Mutating a nanobody against 3-methylmercaptopropionyl-CoA ligase

The target is a bacterial 3-methylmercaptopropionyl-CoA ligase.

Target sequence: MIVSGGENVYPAEVESAIFSHEMVSDVAVIGVPDERWGEAVKAIVVLKENCETSEEDIINFAREKIAGFKTPKSVDFIKELPRNPSGKILKKELRKPYWEGFDRAIN

Starting nanobody, numbered sequentially along its chain: QVQLQESGGGLVQAGGSLRLSCTTSGFTFNFRAMSWFRQAPGEEREFVGAIWWIGSTTDYADSVKGRFTISRDNAKNTFYLQMNSLKTEDTAVYYCAKLKTGSYYKRASSYDYWGQGTQVTVSS

Predicted starting complex, target first:
């Protein structure tokens, strides 16, 4: 659960919405530090082979499917998401670069 | 201020190897991706490969896959491009670059900081 601007956002709902985008092959949703919101919703997206799109396209797509406060504030692209042998996304590793220098523990 | 400096270029015969370095400084936040691009005379900058801080994930252009390897040494703030089995087609100025937040990593326009470049010349 991400708390953004005092609102509860559940990553799975956001991930499900973004995953339905025709160019998206994988997605992870995490909370990142934000001065205004405390936490901001960020999507880390893997695109299908030979596909290219923008942060704005992903955000706009999500906005059509879920409530505005749940919509990602930002998107980053990566070749593949880190997973353990059981297939679980290692969200702690994904969050780590964004939370460097902060004391608050993030799941 | 963000600074990137490439080194290690030179003249090499086809089939040979070179290792390029990109020394970084001035970062106050985490990188999510660093990339190598190259530019041959009369051409646009071409994506060579990228490395993410997460899990040492990498991606490569099809033309170099299996021959080039990107690695990093966080203690030295340095990224490397190991180039093996070099071809005359690999002749170019090689640049390291830092990805903008929210930008797709295979386009040169997605990068906000660039090194000065290092020349690699592969002779037959």
């Amino acid at each position: 659960m991400i708390v953004s601007g005092g609102e509860n956002v559940y990553p799975a709902e956001v991930e499900s919405a973004i995953f339905s985008h025709e160019m998206v092959s994988d997605v992870a949703v995490i909370g990142v530090p934000d001065e205004r919101w405390g936490e901001a919703v960020k999507a880390i997206v893997v695109l299908k082979e030979n596909c290219e799109t923008s942060e704005e396209d992903i955000i706009n797509f999500a906005r059509e499917k879920i409530a505005g406060f749940k919509t990602p504030k930002s998107v980053d692209f990566i070749k593949e998401l880190p997973r353990n042998p059981s297939g679980k996304i290692l969200k702690k590793e994904l969050r780590k670069p964004y939370w460097e220098g902060f004391d608050r523990a993030i799941n | 201020q963000v600074q990137l400096q490439e080194s290690g270029g030179g003249l090499v015969q086809a089939g040979g190897s070179l290792r390029l370095s990109c020394t970084t400084s001035g970062f106050t936040f985490n990188f999510r991706a660093m990339s190598w691009f190259r530019q041959a005379p009369g051409e646009e900058r071409e994506f060579v490969g990228a490395i993410w801080w997460i899990g040492s994930t990498t991606d490569y252009a099809d033309s170099v896959k299996g021959r080039f390897t990107i690695s990093r040494d966080n203690a030295k703030n340095t990224f490397y491009l190991q180039m093996n089995s070099l071809k005359t087609e690999d002749t170019a100025v090689y640049y390291c670059a830092k990805l903008k937040t929210g930008s797709y990593y295979k386009r040169a326009s997605s990068y906000d900081y660039w090194g000065q470049g290092t020349q690699v010349t592969v002779s037959s």

All structures and binding changes here are computed from predicted interfaces, not measured.

1. What happens when the binder takes R to V at position 32, D to Q at 59 and G to H at 102? R32 and D59 form salt bridges with target D76 and K79 respectively, and G102's backbone hydrogen-bonds to D76. Result: The variant is predicted to be very harmful. No reliable pose emerges, possibly because both salt bridges are removed.

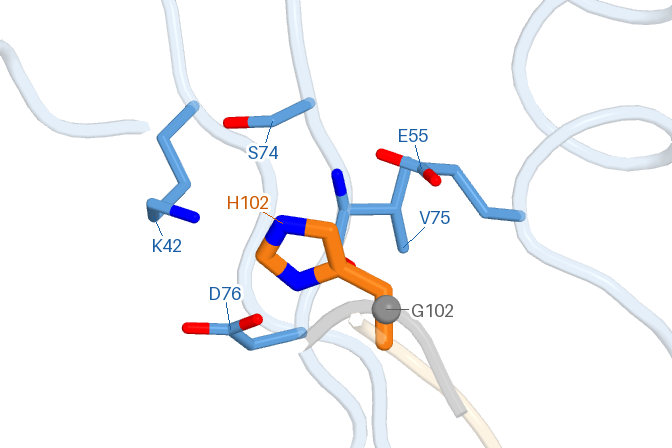
G to H at position 102 near target K42, E55 and D76, with old side chains gray, new ones orange and target residues blue. In every panel, a dashed line is a polar contact in that particular model; the text counts only contacts that most of the models share.

2. What about N to I at position 30, R to W at 32 and I to V at 54? N30 hydrogen-bonds to target P97's backbone, R32 meets target D76 and Y98 near K42, and I54 rests against target P82, E93 and L94. Result: Predicted to be very helpful, this variant becomes the running best. I30 grazes P97, W32 lies against D76, V54 keeps the same partners, and binder W52 gains packing against target F77. Replacing a positive charge near K42 with a broad ring may help, though no mutation is tested alone.

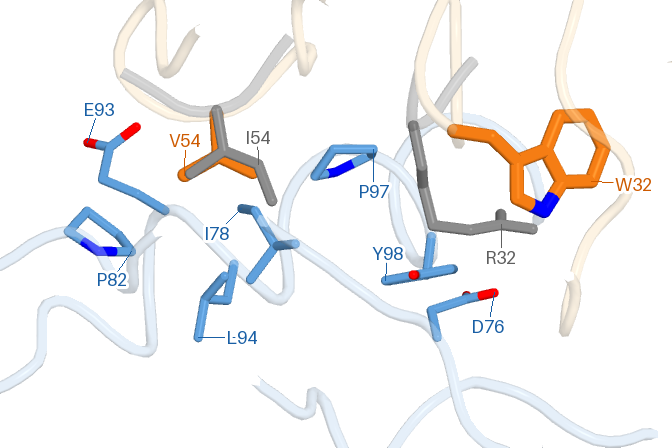
R to W at position 32 and I to V at 54, with target D76, P82, L94 and Y98.

3. How does the binder fare with Y to L at position 104, S to E at 109 and S to G at 110? In this CDR3 loop, Y104 touches target L47, E52 and F77, while neither serine has a lasting contact. Result: The mutations are predicted to be helpful and join the running best. L104 keeps E52 and F77, and positions 109 and 110 stay unengaged. Binder W52 loses its F77 packing, and binder T57 leaves target I78 and E80, so the contacts do not explain the gain.

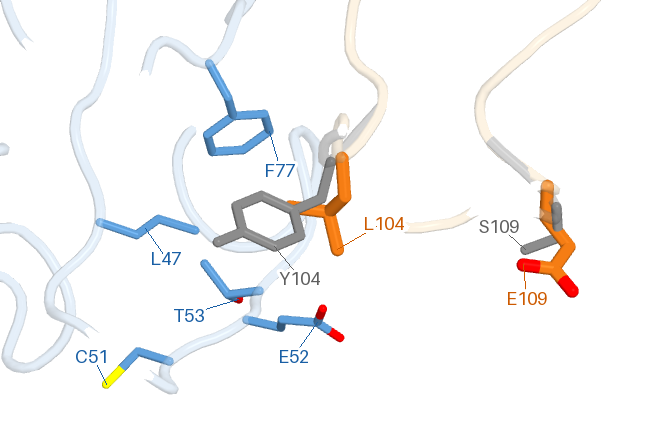
Y to L at position 104 and S to E at 109, with target L47, E52 and F77.

4. What follows from I to V at position 30, G to H at 55 and D to G at 59? I30 now rests on target P97 and E100, G55 has no regular partner, and D59 pairs with target K79. Result: This combination is predicted to be very harmful. The binder cannot be placed reliably, perhaps because K79 loses its countercharge.

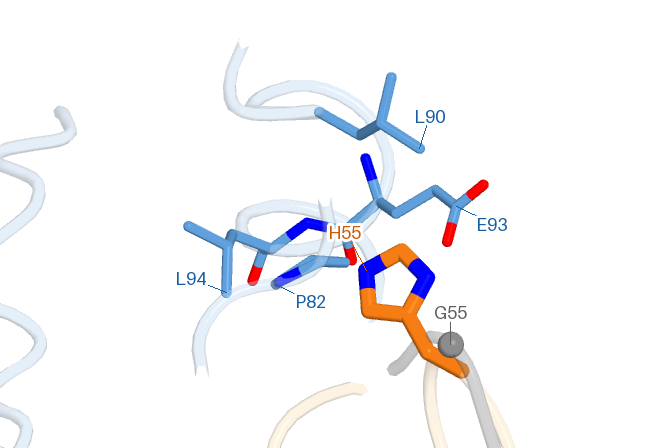
G to H at position 55, overlaid on the earlier pose near target P82, L90 and E93.

5. Where do T to W at position 58, G to R at 102 and L to M at 104 lead? T58 brushes target K79, G102 bonds to target D76, and L104 meets target E52 and F77. Result: They are predicted to be very harmful, and the pose is uncertain. Much larger side chains at 58 and 102 may not fit.

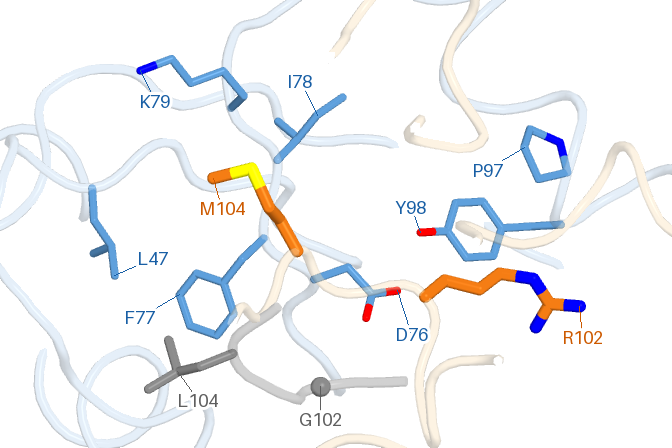
G to R at position 102 and L to M at 104, overlaid on the earlier pose with target L47, D76 and F77.

6. What if the binder has F to G at position 31, T to E at 58 and D to G at 59? F31 skims target P97, while T58 skims target K79, the salt-bridge partner of D59. Result: The change is predicted to be very harmful. G31 has no stable contact, E58 and G59 only graze K79, and binder I30 loses its packing. An acid next door apparently cannot replace D59 in this setting.

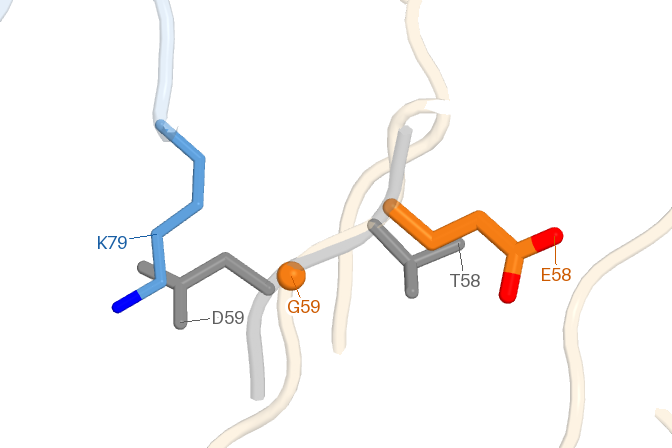
D to G at position 59 and T to E at 58, beside target K79.

7. How do I to N at position 30, G to N at 102 and L to Y at 104 compare? I30 covers target P97 and E100, G102 bonds to target D76, and L104 touches target E52 and F77. Result: Together they are predicted to be harmful. N102 keeps the backbone bond, hydrogen-bonds to target K42 and touches E55, and Y104 regains target L47, but N30 disengages. The loss at position 30 may outweigh these added contacts.

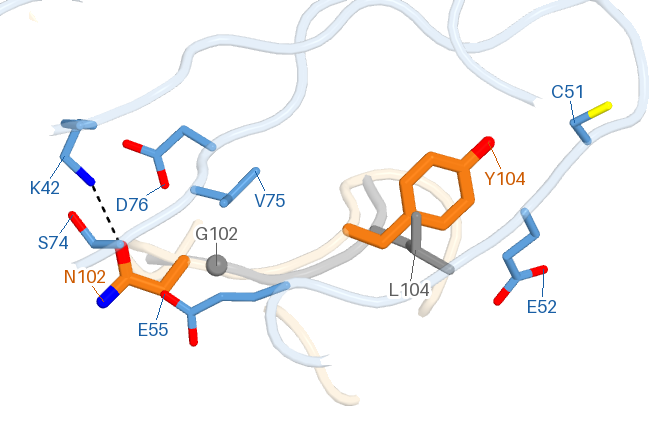
L to Y at position 104 and G to N at 102, with target K42, E52, E55 and D76.

8. What comes of I to N at position 30, W to Y at 32 and W to V at 52? I30 touches target P97 and E100. In the running best, W32 lies among target I44, D76, F77, I78, L94 and Y98, W52 meets target I78 and K79, and both hydrogen-bond to F77's backbone. Result: The variant is predicted to be very harmful, with no dependable pose. Smaller side chains probably cannot reproduce the tryptophans' combined packing and bonding.

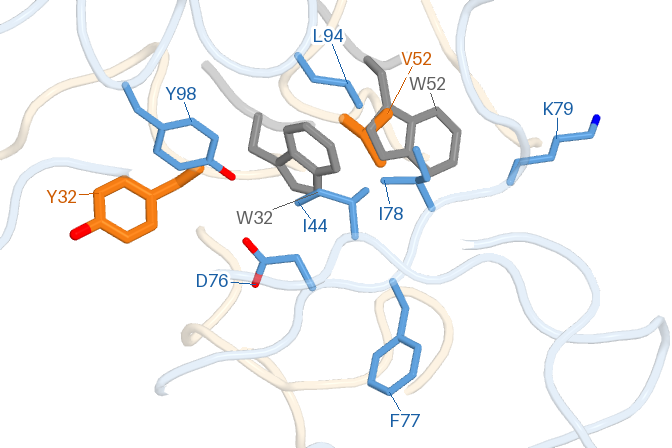
W to Y at position 32 and W to V at 52, with target I44, F77, I78 and Y98.

9. What do I to S at position 30, W to K at 32 and D to E at 112 do? I30 rests on target P97 and E100, W32 fills the patch around target I78, and D112 has no steady partner. Result: These mutations are predicted to be very harmful. None of the new residues holds a contact, and charged lysine likely suits that largely nonpolar patch poorly.

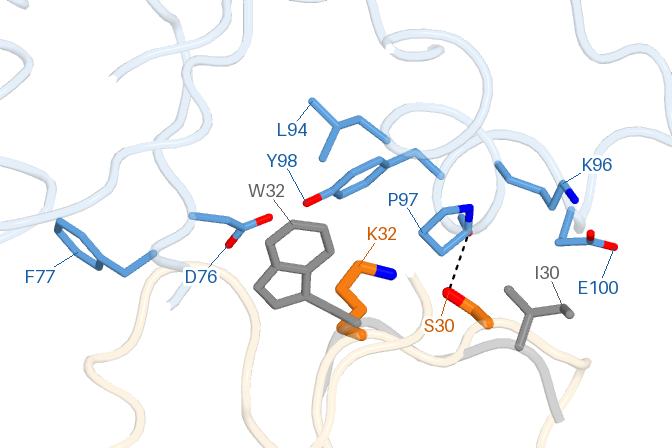
W to K at position 32 and I to S at 30, with target D76, P97 and Y98.

10. And F to T at position 31, W to F at 32 and W to Y at 52? F31 brushes target P97, and both tryptophans bond to target F77's backbone. Result: The set is predicted to be very harmful and yields no trustworthy placement. Aromatic character alone may be insufficient, since neither new ring has tryptophan's size or NH donor.

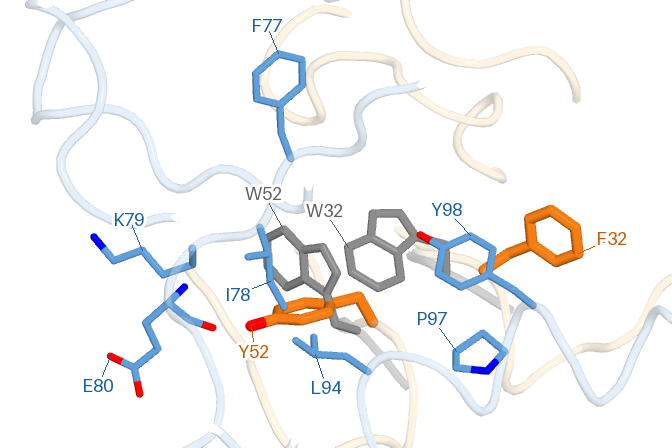
W to F at position 32 and W to Y at 52, overlaid on the earlier pose near target F77, I78 and Y98.

11. What is the effect of I to N at position 30, T to D at 58 and R to Q at 107? I30 contacts target P97 and E100, T58 grazes target K79, and R107 forms a salt bridge with target E52. Result: The effect is predicted to be harmful. N30 and D58 touch those partners only lightly, and Q107 hydrogen-bonds to E52. Looser packing and the lost charge pair are both plausible causes.

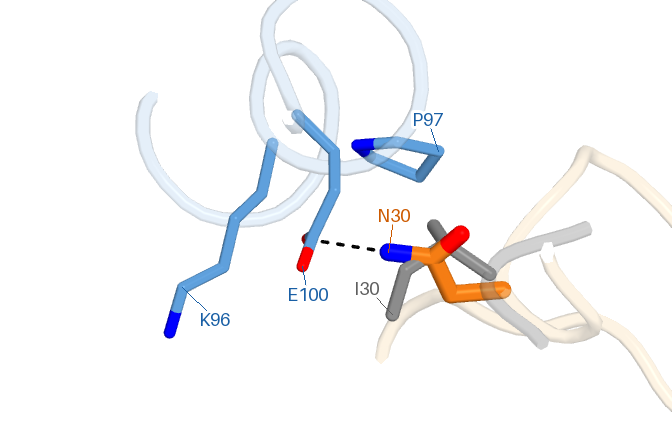
I to N at position 30, with target K96, P97 and E100.

12. How does CDR3 respond to G to D at position 102, L to V at 104 and Y to W at 105? G102 bonds to target D76, L104 meets target E52 and F77, and Y105 leans on target I78. Result: Predicted to be very harmful, the variant has no settled pose. The new aspartate may be repelled by D76.

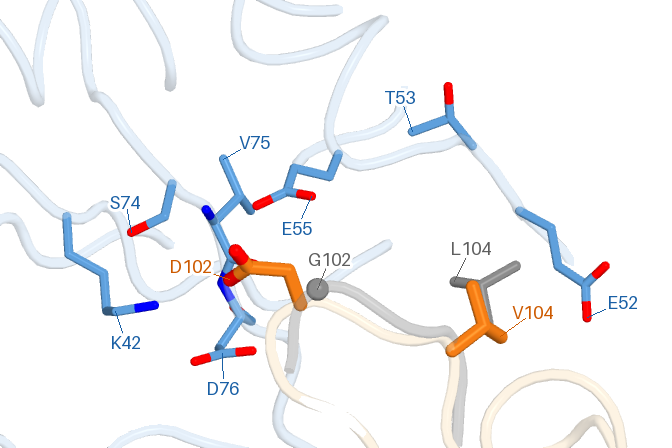
G to D at position 102 and L to V at 104, overlaid on the earlier pose near target E52, E55 and D76.

13. What happens with V to T at position 54, D to Y at 59 and G to A at 102? V54 sits against target P82, E93 and L94, D59 pairs with target K79, and G102 bonds to target D76. Result: This is predicted to be very harmful, and placement is unreliable. The lost acid, added polarity at 54 or crowding at 102 could each contribute.

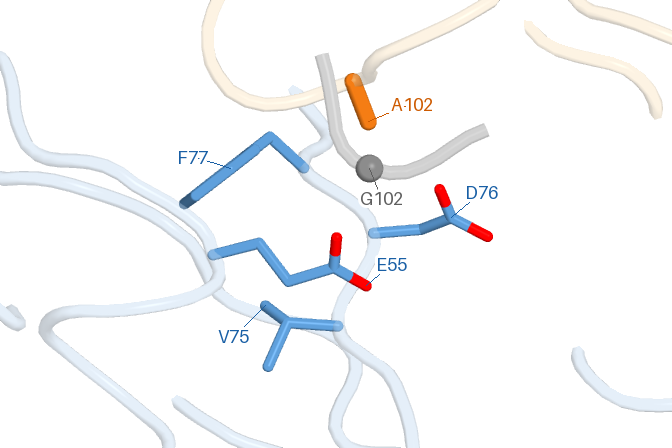
G to A at position 102, overlaid on the earlier pose near target V75, D76 and F77.

14. What about I to K at position 30, T to K at 101 and G to D at 102? I30 touches target P97 and E100, while T101 and G102 both hydrogen-bond to target D76. Result: The added charges are predicted to be very harmful. No convincing pose appears, perhaps because bonding to D76 is disrupted.

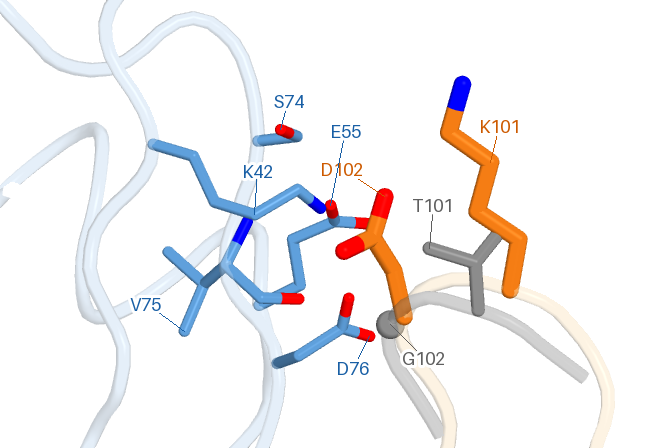
G to D at position 102 and T to K at 101, overlaid on the earlier pose near target K42, E55 and D76.

15. How do D to P at position 59, L to F at 104 and R to K at 107 fare? D59 pairs with target K79, L104 meets target E52 and F77, and R107 pairs with E52. Result: They are predicted to be very harmful, leaving the pose unresolved. Lysine preserves a charge, but proline removes one and may distort the backbone.

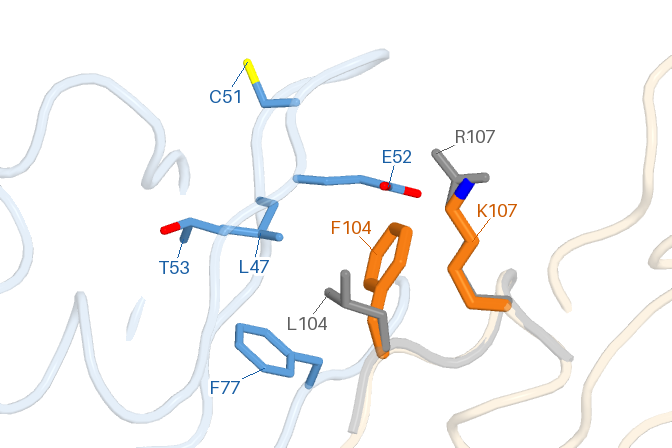
L to F at position 104 and R to K at 107, overlaid on the earlier pose near target L47, E52 and F77.

16. What follows T to D at position 58, D to Q at 59 and T to Y at 101? T58 grazes target K79, D59 pairs with it, and T101 bonds to target D76. Result: The combination is predicted to be very harmful and gives no reliable complex. The shifted acid may miss K79, and tyrosine may be too long to bond as threonine does.

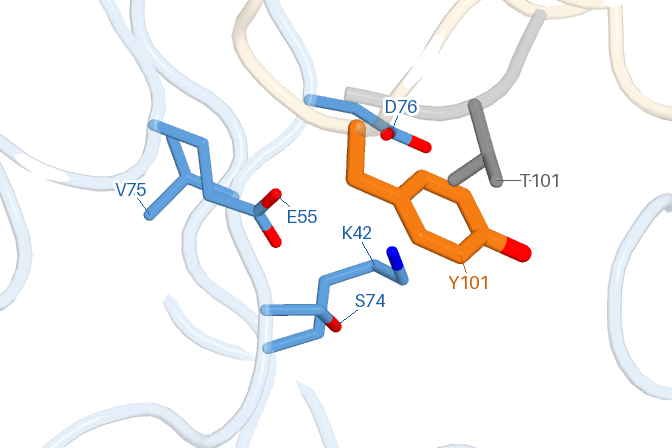
T to Y at position 101, with target K42, E55 and D76.

17. Where do W to Y at position 52, L to I at 104 and R to K at 107 leave the binder? W52 engages target F77, I78 and K79, L104 meets target E52 and F77, and R107 pairs with E52. Result: Although conservative, the mutations are predicted to be very harmful. The pose is doubtful, suggesting that exact shape matters as well as chemical class.

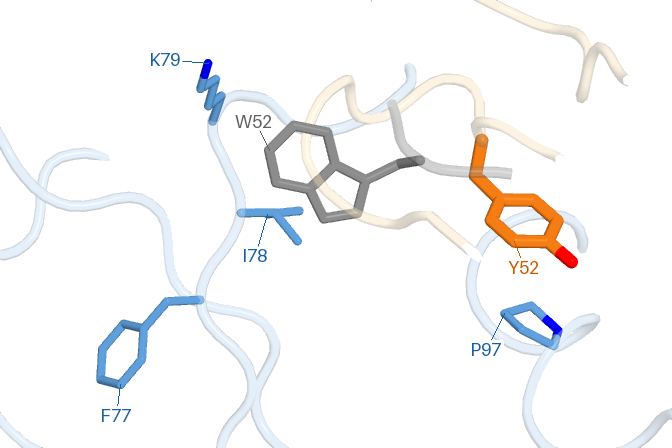
W to Y at position 52, with target F77, I78 and K79.

The overall best is variant 3, which carries I30, W32 and V54 from variant 2 and adds L104, E109 and G110. Together these mutations are predicted to be very helpful relative to the start, and the interface is modelled with moderate confidence.

Final sequence: QVQLQESGGGLVQAGGSLRLSCTTSGFTFIFWAMSWFRQAPGEEREFVGAIWWVGSTTDYADSVKGRFTISRDNAKNTFYLQMNSLKTEDTAVYYCAKLKTGSLYKRAEGYDYWGQGTQVTVSS

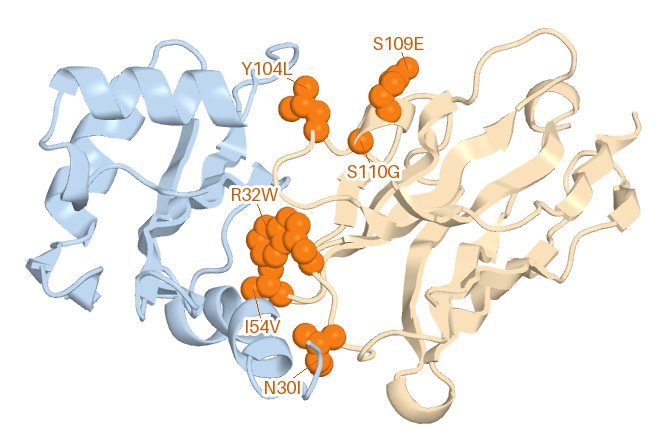
The final complex, with the target pale blue, the binder pale orange and side chains that differ from the start as orange spheres.

The predictions favor tryptophans at binder positions 32 and 52, both bonding to target F77's backbone, with W32 covering the patch around target I44, I78, L94 and Y98. Nonpolar packing surrounds them: binder I30 and W53 on target P97, V54 on target P82 and L94, L104 on target F77, and Y105 on target I78. They also favor an aspartate at 59 for target K79, an arginine at 107 for target E52, and compact T101 and G102 bonding to target D76.

Because the mutations come in groups, individual effects remain inferences. Still, the predictions argue against replacing either of those tryptophans, removing the acid at 59, making position 30 polar, or giving position 102 a side chain.